# An antibody Fv against a helix-turn-helix protein

A tyrosine on a helix, flanked by methionine, lysine and arginine, marks the binding site on this target, a helix-turn-helix domain-containing protein from Actinomycetes. All structures and binding outcomes here are computed predictions, not laboratory measurements.

Target: MATNSSGDISEAKFLTVAEVAAMMRVSKMTVYRLVHNGDLAAVRVGRSFRVREEDANDYIRKSFYNAG

Starting Fv: VH: QVQLQQSGPRLVRPSQTLSLTCAISGDSISSPFSFWSWIRQSPSRGLEWLGRTFPFDPGDNDYAVSVKSRITVNPDTSRNQFTLQLNSVTPEDTALYYCARESGLGKSEYYAFDYWGQGTLVTVSS VL: QSALTQPASVSGSPGQSITISCTGTSSDVGDLDGLSWYQQHPDKAPKVLLYEVSKRPSGVSSRFSGSKSGNTASLTISGLQAEDQADYHCSSEGSNDTLVFGGGTKLTVL

This is the structural model for those sequences.
Amino acid sequence: MATNSSGDISEAKFLTVAEVAAMMRVSKMTVYRLVHNGDLAAVRVGRSFRVREEDANDYIRKSFYNAG
Amino acid sequence: QVQLQQSGPRLVRPSQTLSLTCAISGDSISSPFSFWSWIRQSPSRGLEWLGRTFPFDPGDNDYAVSVKSRITVNPDTSRNQFTLQLNSVTPEDTALYYCARESGLGKSEYYAFDYWGQGTLVTVSS
Amino acid sequence: QSALTQPASVSGSPGQSITISCTGTSSDVGDLDGLSWYQQHPDKAPKVLLYEVSKRPSGVSSRFSGSKSGNTASLTISGLQAEDQADYHCSSEGSNDTLVFGGGTKLTVL
């Protein structure tokens, strides 16, 4: 359904581990650690992990806030 | 329990491709959060990490800069093994080659090589 | 060549404590928080001794301890024994998802 440009329905963006690592400026191994420890939510799509962009952004915000 | 068994030729001529296989028992190559590396050792260079494969995200392998243009690491999930291919070898590639599992120990935030193959001494000479 | 520098050799007598250093440059390696140590006896594959600087896997003696300060990690072996004679290697993440080993340290037990 395409009711409006900012309505209640939005297309979820999923990122690969490599894309999350680039976004966060950390290694892929760090992202795998975060997923493994449950600090970053991820889903399995086949044999691959995918991370919602919103969850990656939320993690970054929490890390920035807690650091400061 | 986890064992990494290496196989492959021990003599390779210059300019040929070095190919080694690491067969895994007691674990699955598809096990989440375990990653699989090749490492070599020579008297002049010590231990040198060559590359790793991510069976969950194939095509996203990491390789050492020194060999990146010549190396491929391929997982084979159906045979529970992974291979090293190093193209265009020279005598400087003579080394003892190891495969190793890269894994998080306990609840570690970091990974280490907790299981290693037995090693394969590969000589590159005419 | 290696972004992790170790002394080529160290020696000690049975019962003594020795320390092996592993120093990174800030341009080639990160903060060493994930640094691991490996012990390698002659003709054997390396065996993980410590991970995450100071954590010991099950089965590794408490005589092995680790620490870091700034860009230098240290492996300390207390109560030195003859069977500790081996090569010791440190390893840490490098740039661009690479991994780096130190040059290795040969420990001789006199």

Numbering is sequential along each chain. Binder residues carry VH or VL, and all others belong to the target.

Initially, CDR-H1 and CDR-H2 surround that tyrosine, Tyr32, and reach loop residue Arg47 and strand residue Phe49. CDR-H3 covers Met29 and Arg33 on the helix, while VH Asp62 and VL Glu93 form salt bridges with Lys28 and Arg33, respectively.

## CDR-H2 and the target's strands

With VH Phe56Ser in place, the target is predicted to be engaged better than by the starting Fv. The CDR-H2 phenyl ring lies against Arg47 and Phe49, which serine only grazes. Elsewhere, VH Asp60 settles against Lys28 and VH Tyr111 hydrogen-bonds to His36, so the benefit may be indirect. This becomes the best design so far.

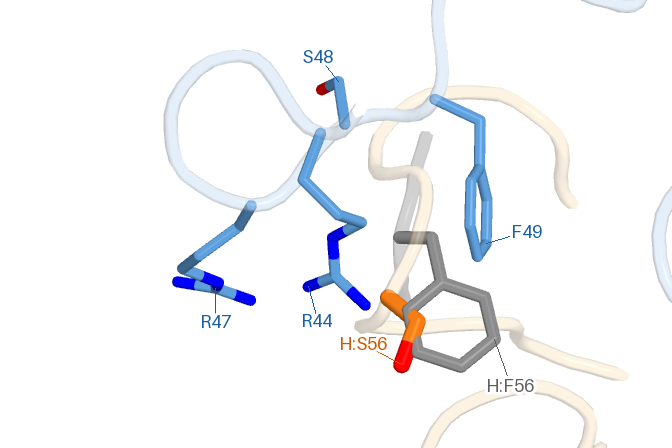
VH Phe56Ser near Arg44, Arg47, Ser48 and Phe49, with the old side chain gray, the new one orange and target residues blue. Only one of the repeated predictions is pictured each time, with dashes for its possible hydrogen bonds; the text follows the consensus of the predictions, so the two can differ.

For VH Phe33Gly/Pro58Asp, predicted binding strength stays about level. Glycine strips CDR-H1 of its packing against Val35, His36 and Phe49. The aspartate trades proline's Arg47 contact for a hydrogen bond to Ser48 and a salt bridge with Arg50, which may offset that loss. Neither mutation is kept.

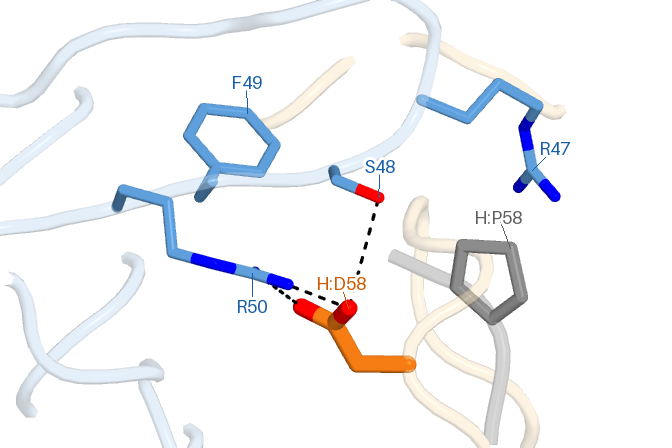
VH Pro58Asp beside target Arg47, Ser48, Phe49 and Arg50.

## Around target Tyr32 and Arg33

With VH Asn61Ser/Tyr110Val, the modelled binder holds the target about as firmly, and the pair is set aside. VH position 61 only brushes Lys28 with either side chain. Valine loses most of the tyrosine's packing against Arg33, suggesting that this contact contributes little.

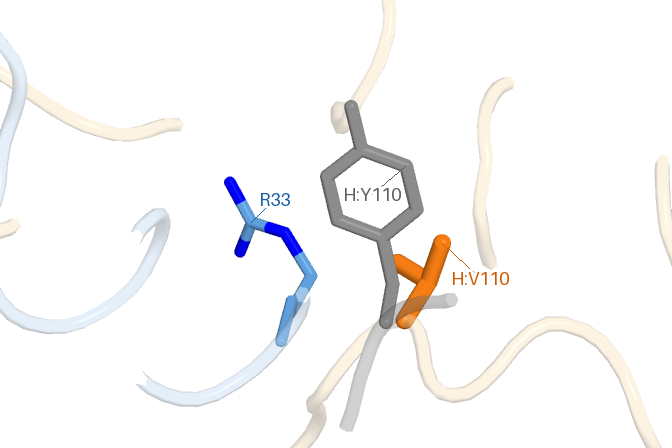
VH Tyr110Val next to target Arg33.

VH Asp57Gly/Glu109Asp, compared with the best design so far, produces far looser predicted binding. Glycine removes a side chain that hydrogen-bonds to Tyr32, whereas VH Glu109 bonds to Arg33 through backbone, which aspartate could in principle preserve. The variant cannot be placed reliably, so its contacts are unknown.

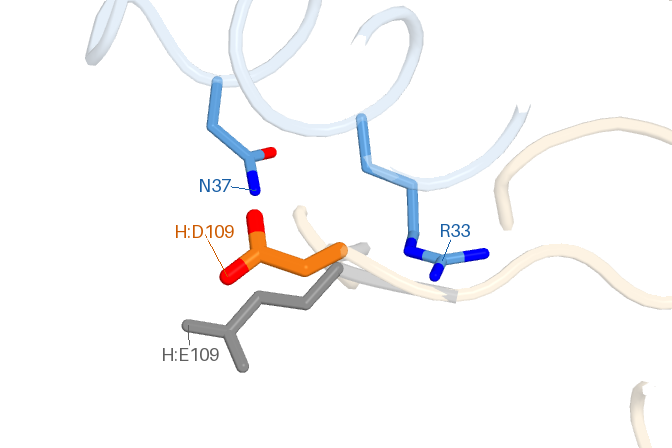
VH Glu109Asp laid onto the earlier design's pose, near target Arg33 and Asn37.

With VH Phe54Tyr/VL Glu93Tyr, the target is predicted to be engaged about as well. The VH ring shifts from Tyr32 and Phe49 to Lys28, Met29 and Tyr32. The VL mutation exchanges the Arg33 salt bridge for packing against Met29. New packing may compensate for the lost charge pair, but neither mutation carries forward.

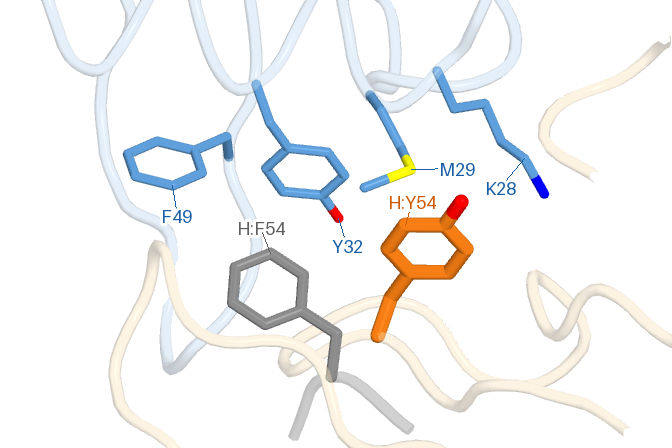
VH Phe54Tyr among target Lys28, Met29, Tyr32 and Phe49.

For VH Ser34Ile/Glu109Tyr, computed binding strength grows, making this the best design so far. The CDR-H3 tyrosine retains the backbone bond to Arg33 and lays its ring against Asn37, while VH Asp57 gains a bond to the Phe49 backbone. VH position 34 has no consistent target contact before or after, though isoleucine might influence the shape of CDR-H1. Either mutation could be responsible.

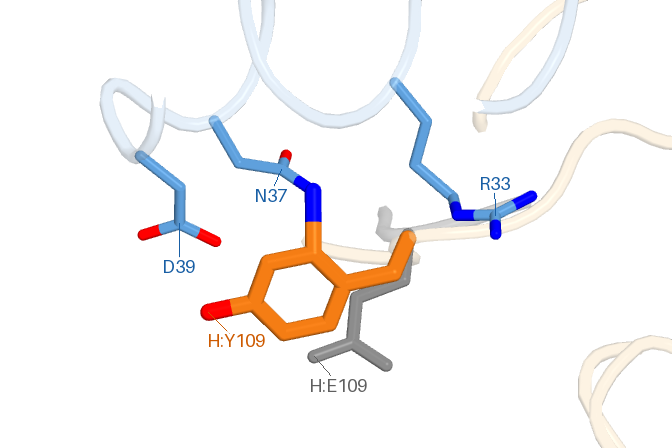
VH Glu109Tyr beside target Arg33, Asn37 and Asp39.

With VH Arg52Phe/Tyr109Gln, the binder is expected to hold the target far less firmly. Phenylalanine touches Met29 as arginine does, and glutamine keeps the Arg33 bond but loses Asn37. Backbone hydrogen bonds from VH Pro55 to Arg47 and VH Asp60 to Lys28 disappear, so a disturbed CDR-H2 may contribute.

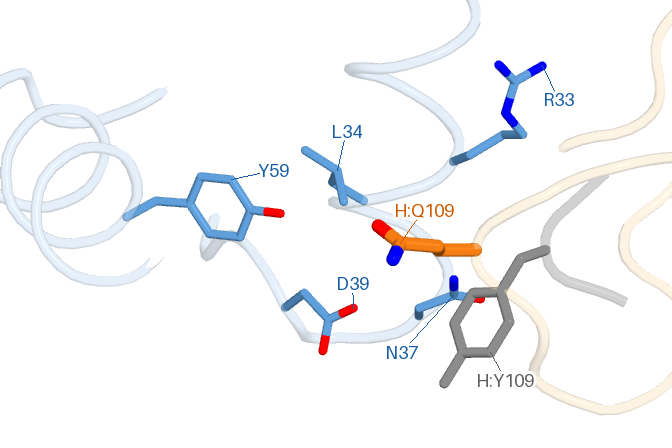
VH Tyr109Gln with target Arg33, Asn37 and their neighbours.

## The helix face and the neighbouring strand

VH Asp57Ile produces far looser predicted binding than the best design so far. The aspartate nestles against Tyr32, Ser48 and Phe49, hydrogen-bonding to Tyr32 and the Phe49 backbone. Isoleucine's side chain can accept neither bond and makes only glancing contact. Neighbouring CDR-H2 contacts with Arg44 and Arg47 also vanish, suggesting that the aspartate anchors the loop.

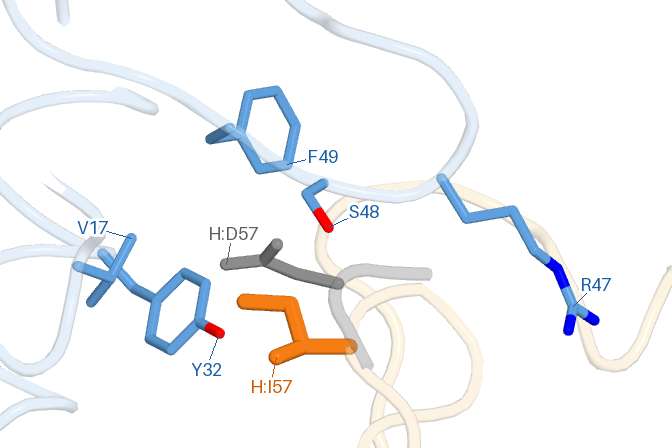
VH Asp57Ile among target Val17, Tyr32, Arg47, Ser48 and Phe49.

With VH Tyr109Leu/Tyr111Pro in place, predicted engagement is worse. Leucine rests against Arg33 and Asn37 without the backbone bond. Proline gives up most of the tyrosine's contact with Met29, and VH Arg52 loses Met29 too. Uncovering this hydrophobic side chain, or constraining CDR-H3 with proline, could explain the decline.

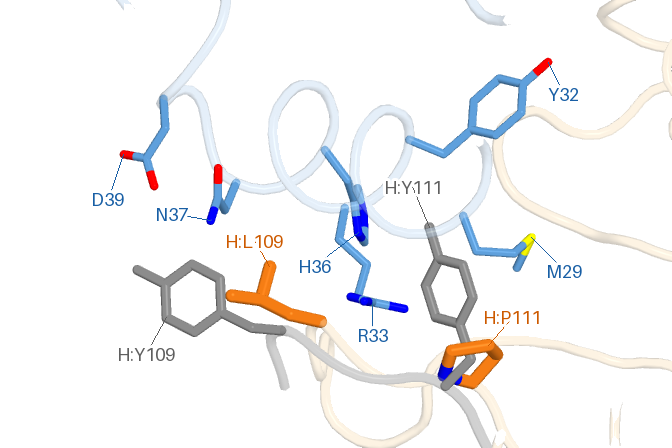
VH Tyr109Leu/Tyr111Pro facing target Met29, Arg33, His36 and Asn37.

For VH Asp57Ser/VL Asp97Tyr, modelled binding strength shrinks sharply. Serine keeps the Tyr32 hydrogen bond but loses Ser48 and Phe49. In CDR-L3, the aspartate bonds to the backbone of Lys28 and Met29, at the start of a helix, where negative charge is generally favorable. Tyrosine shifts to Arg25, Val26 and Ser27 instead. Both losses may matter.

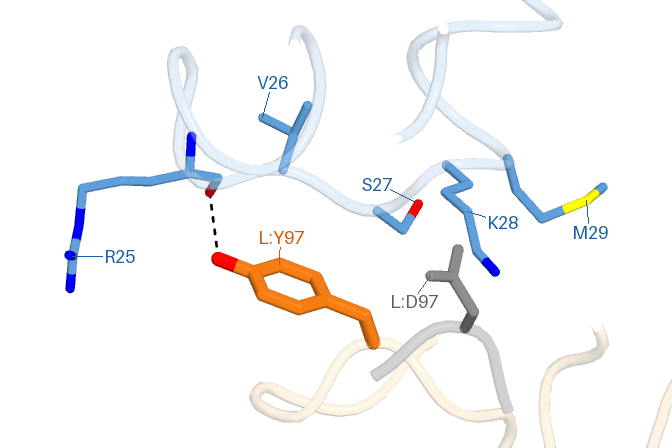
VL Asp97Tyr along target Arg25 through Met29.

With VH Asp57Ile/Tyr109His, the binder is predicted to hold far less firmly. The carboxylate linking Tyr32 to Phe49 is gone, and the ring beside Asn37 changes. No dependable arrangement of the complex emerges, but the isoleucine causes a large drop by itself, so histidine need not be at fault.

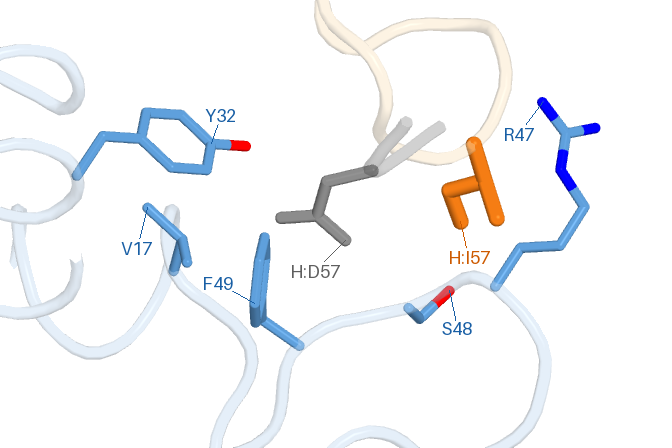
VH Asp57Ile laid onto the earlier design's pose, near target Tyr32, Ser48 and Phe49.

VH Asp60Glu/Tyr111Arg produces roughly equivalent computed binding and is not kept. The longer glutamate replaces a backbone hydrogen bond to Lys28 with a salt bridge. Arginine maintains the tyrosine's packing against Met29, plausibly through its long hydrocarbon stem, which proline lacks.

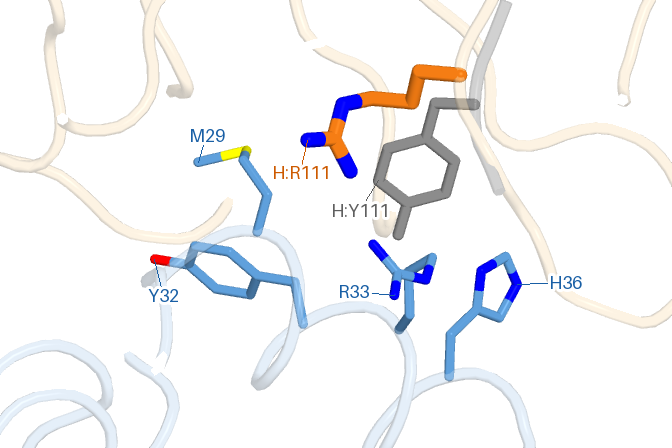
VH Tyr111Arg near target Met29, Tyr32, Arg33 and His36.

## The patch around target Phe49

With VH Phe33Tyr/Pro58Trp, predicted engagement is far worse than for the best design so far. Both mutations add bulk, one against Val35, His36 and Phe49, the other against Arg47. Crowding would fit the earlier tolerance of glycine and aspartate here, but the modelled complex is too uncertain to show it.

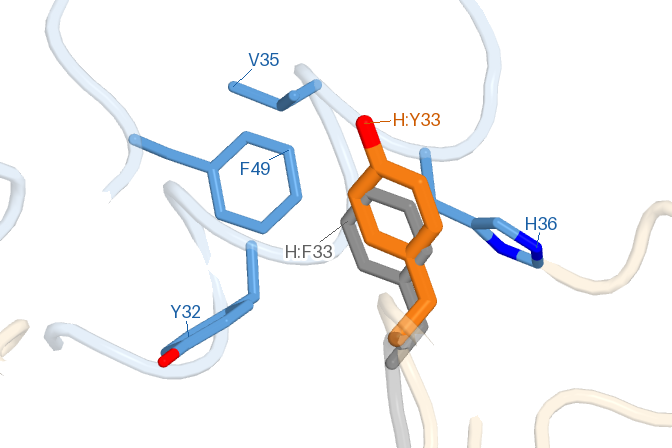
VH Phe33Tyr among target Tyr32, Val35, His36 and Phe49.

For VH Asp57Tyr, expected binding strength falls steeply. The ring still touches Tyr32, Ser48 and Phe49, but the aspartate's hydrogen bonds are lost, as is the backbone bond from VH Ser56 to Arg44. Packing alone apparently cannot replace these polar links.

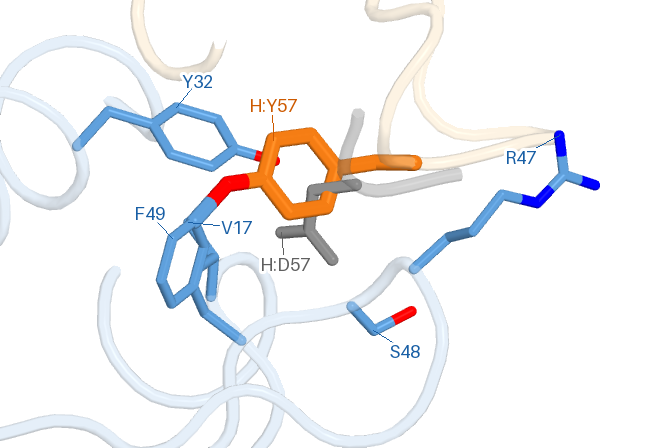
VH Asp57Tyr among target Val17, Tyr32, Arg47, Ser48 and Phe49.

With VH Ser56Phe/Tyr109Leu, the modelled binder holds the target more firmly and becomes the best design so far. The restored phenylalanine keeps only the backbone bond to Arg44 but joins the aromatic rings of Tyr32 and Phe49. Leucine trades the backbone bond to Arg33 for packing across Arg33, His36 and Asn37. Neither earns sole credit. Since serine outperforms phenylalanine in the starting Fv, either the surroundings change that preference or leucine outweighs a cost.

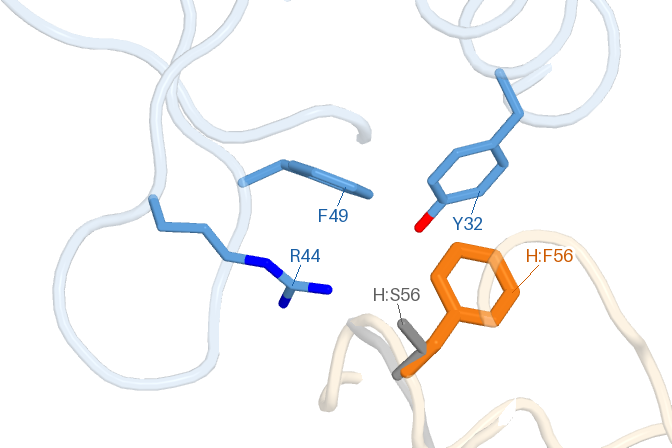
VH Ser56Phe beside target Tyr32, Arg44 and Phe49.

## The ends of the target helix

VH Glu102Tyr/VL Asp97Trp produces far looser predicted binding than the best design so far. The glutamate only skims Met29, whereas the aspartate grips the backbone of Lys28 and Met29. Losing that grip or crowding in large rings could be responsible, though no trustworthy placement is available to check.

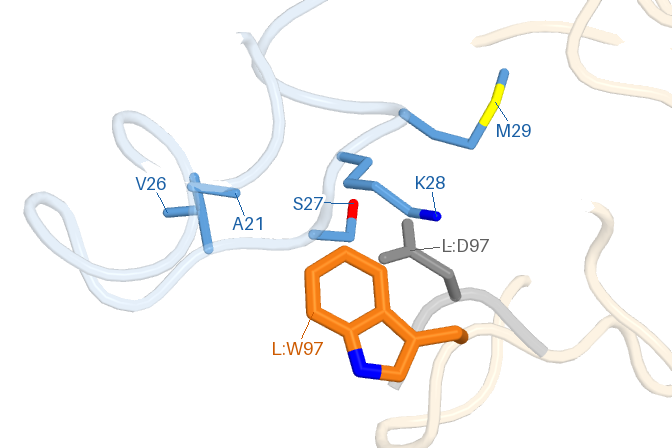
VL Asp97Trp near target Ala21 and Val26 through Met29.

With VH Phe35Leu/Leu109Gln, the target is predicted to be engaged about as well, and the pair is not adopted. The smaller CDR-H1 side chain keeps Met29 but loses Tyr32. Glutamine gives up Arg33 and Asn37 while hydrogen-bonding to His36. That bond and new VH Phe54 packing against Lys28 and Met29 may balance the losses.

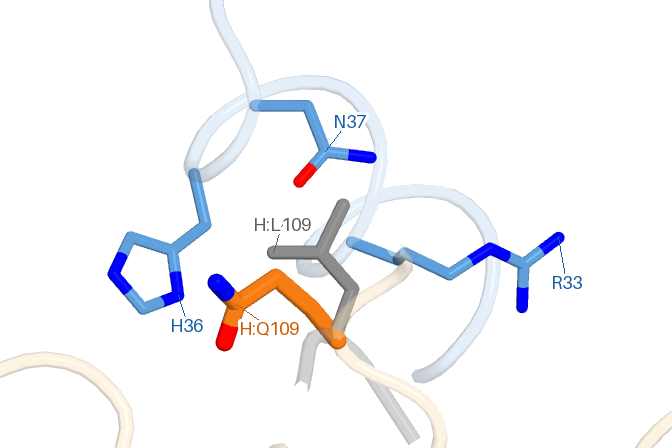
VH Leu109Gln beside target Arg33, His36 and Asn37.

## The whole interface

The best design overall differs from the start by VH Ser34Ile/Glu109Leu. Its predicted binding is far better, with moderate confidence in the modelled interface.

Final Fv: VH: QVQLQQSGPRLVRPSQTLSLTCAISGDSISSPFIFWSWIRQSPSRGLEWLGRTFPFDPGDNDYAVSVKSRITVNPDTSRNQFTLQLNSVTPEDTALYYCARESGLGKSLYYAFDYWGQGTLVTVSS VL: QSALTQPASVSGSPGQSITISCTGTSSDVGDLDGLSWYQQHPDKAPKVLLYEVSKRPSGVSSRFSGSKSGNTASLTISGLQAEDQADYHCSSEGSNDTLVFGGGTKLTVL

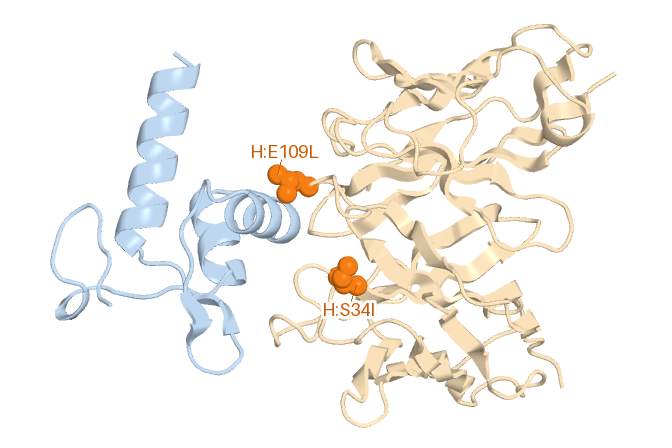
The final complex, with the target pale blue, the binder pale orange and side chains that differ from the start as orange spheres.

The predictions most clearly favor aspartate at VH 57, bridging Tyr32 and the Phe49 backbone. They also favor VL Asp97 at the start of the helix and VH Arg52 beside Met29, although that evidence comes only from paired mutations.

Around these, the favored design places VH Phe33 and VH Phe56 against Tyr32 and Phe49, though serine can also serve at VH 56. It has leucine at VH 109, spanning Arg33, His36 and Asn37, and isoleucine at VH 34, whose separate contribution is unknown. VH 111 appears to need a side chain long enough to cover Met29, such as tyrosine or arginine.

The predictions argue against replacing VH Asp57 and, more tentatively, against proline at VH 111, large aromatics at VL 97, or added bulk at VH 33 and VH 58 together.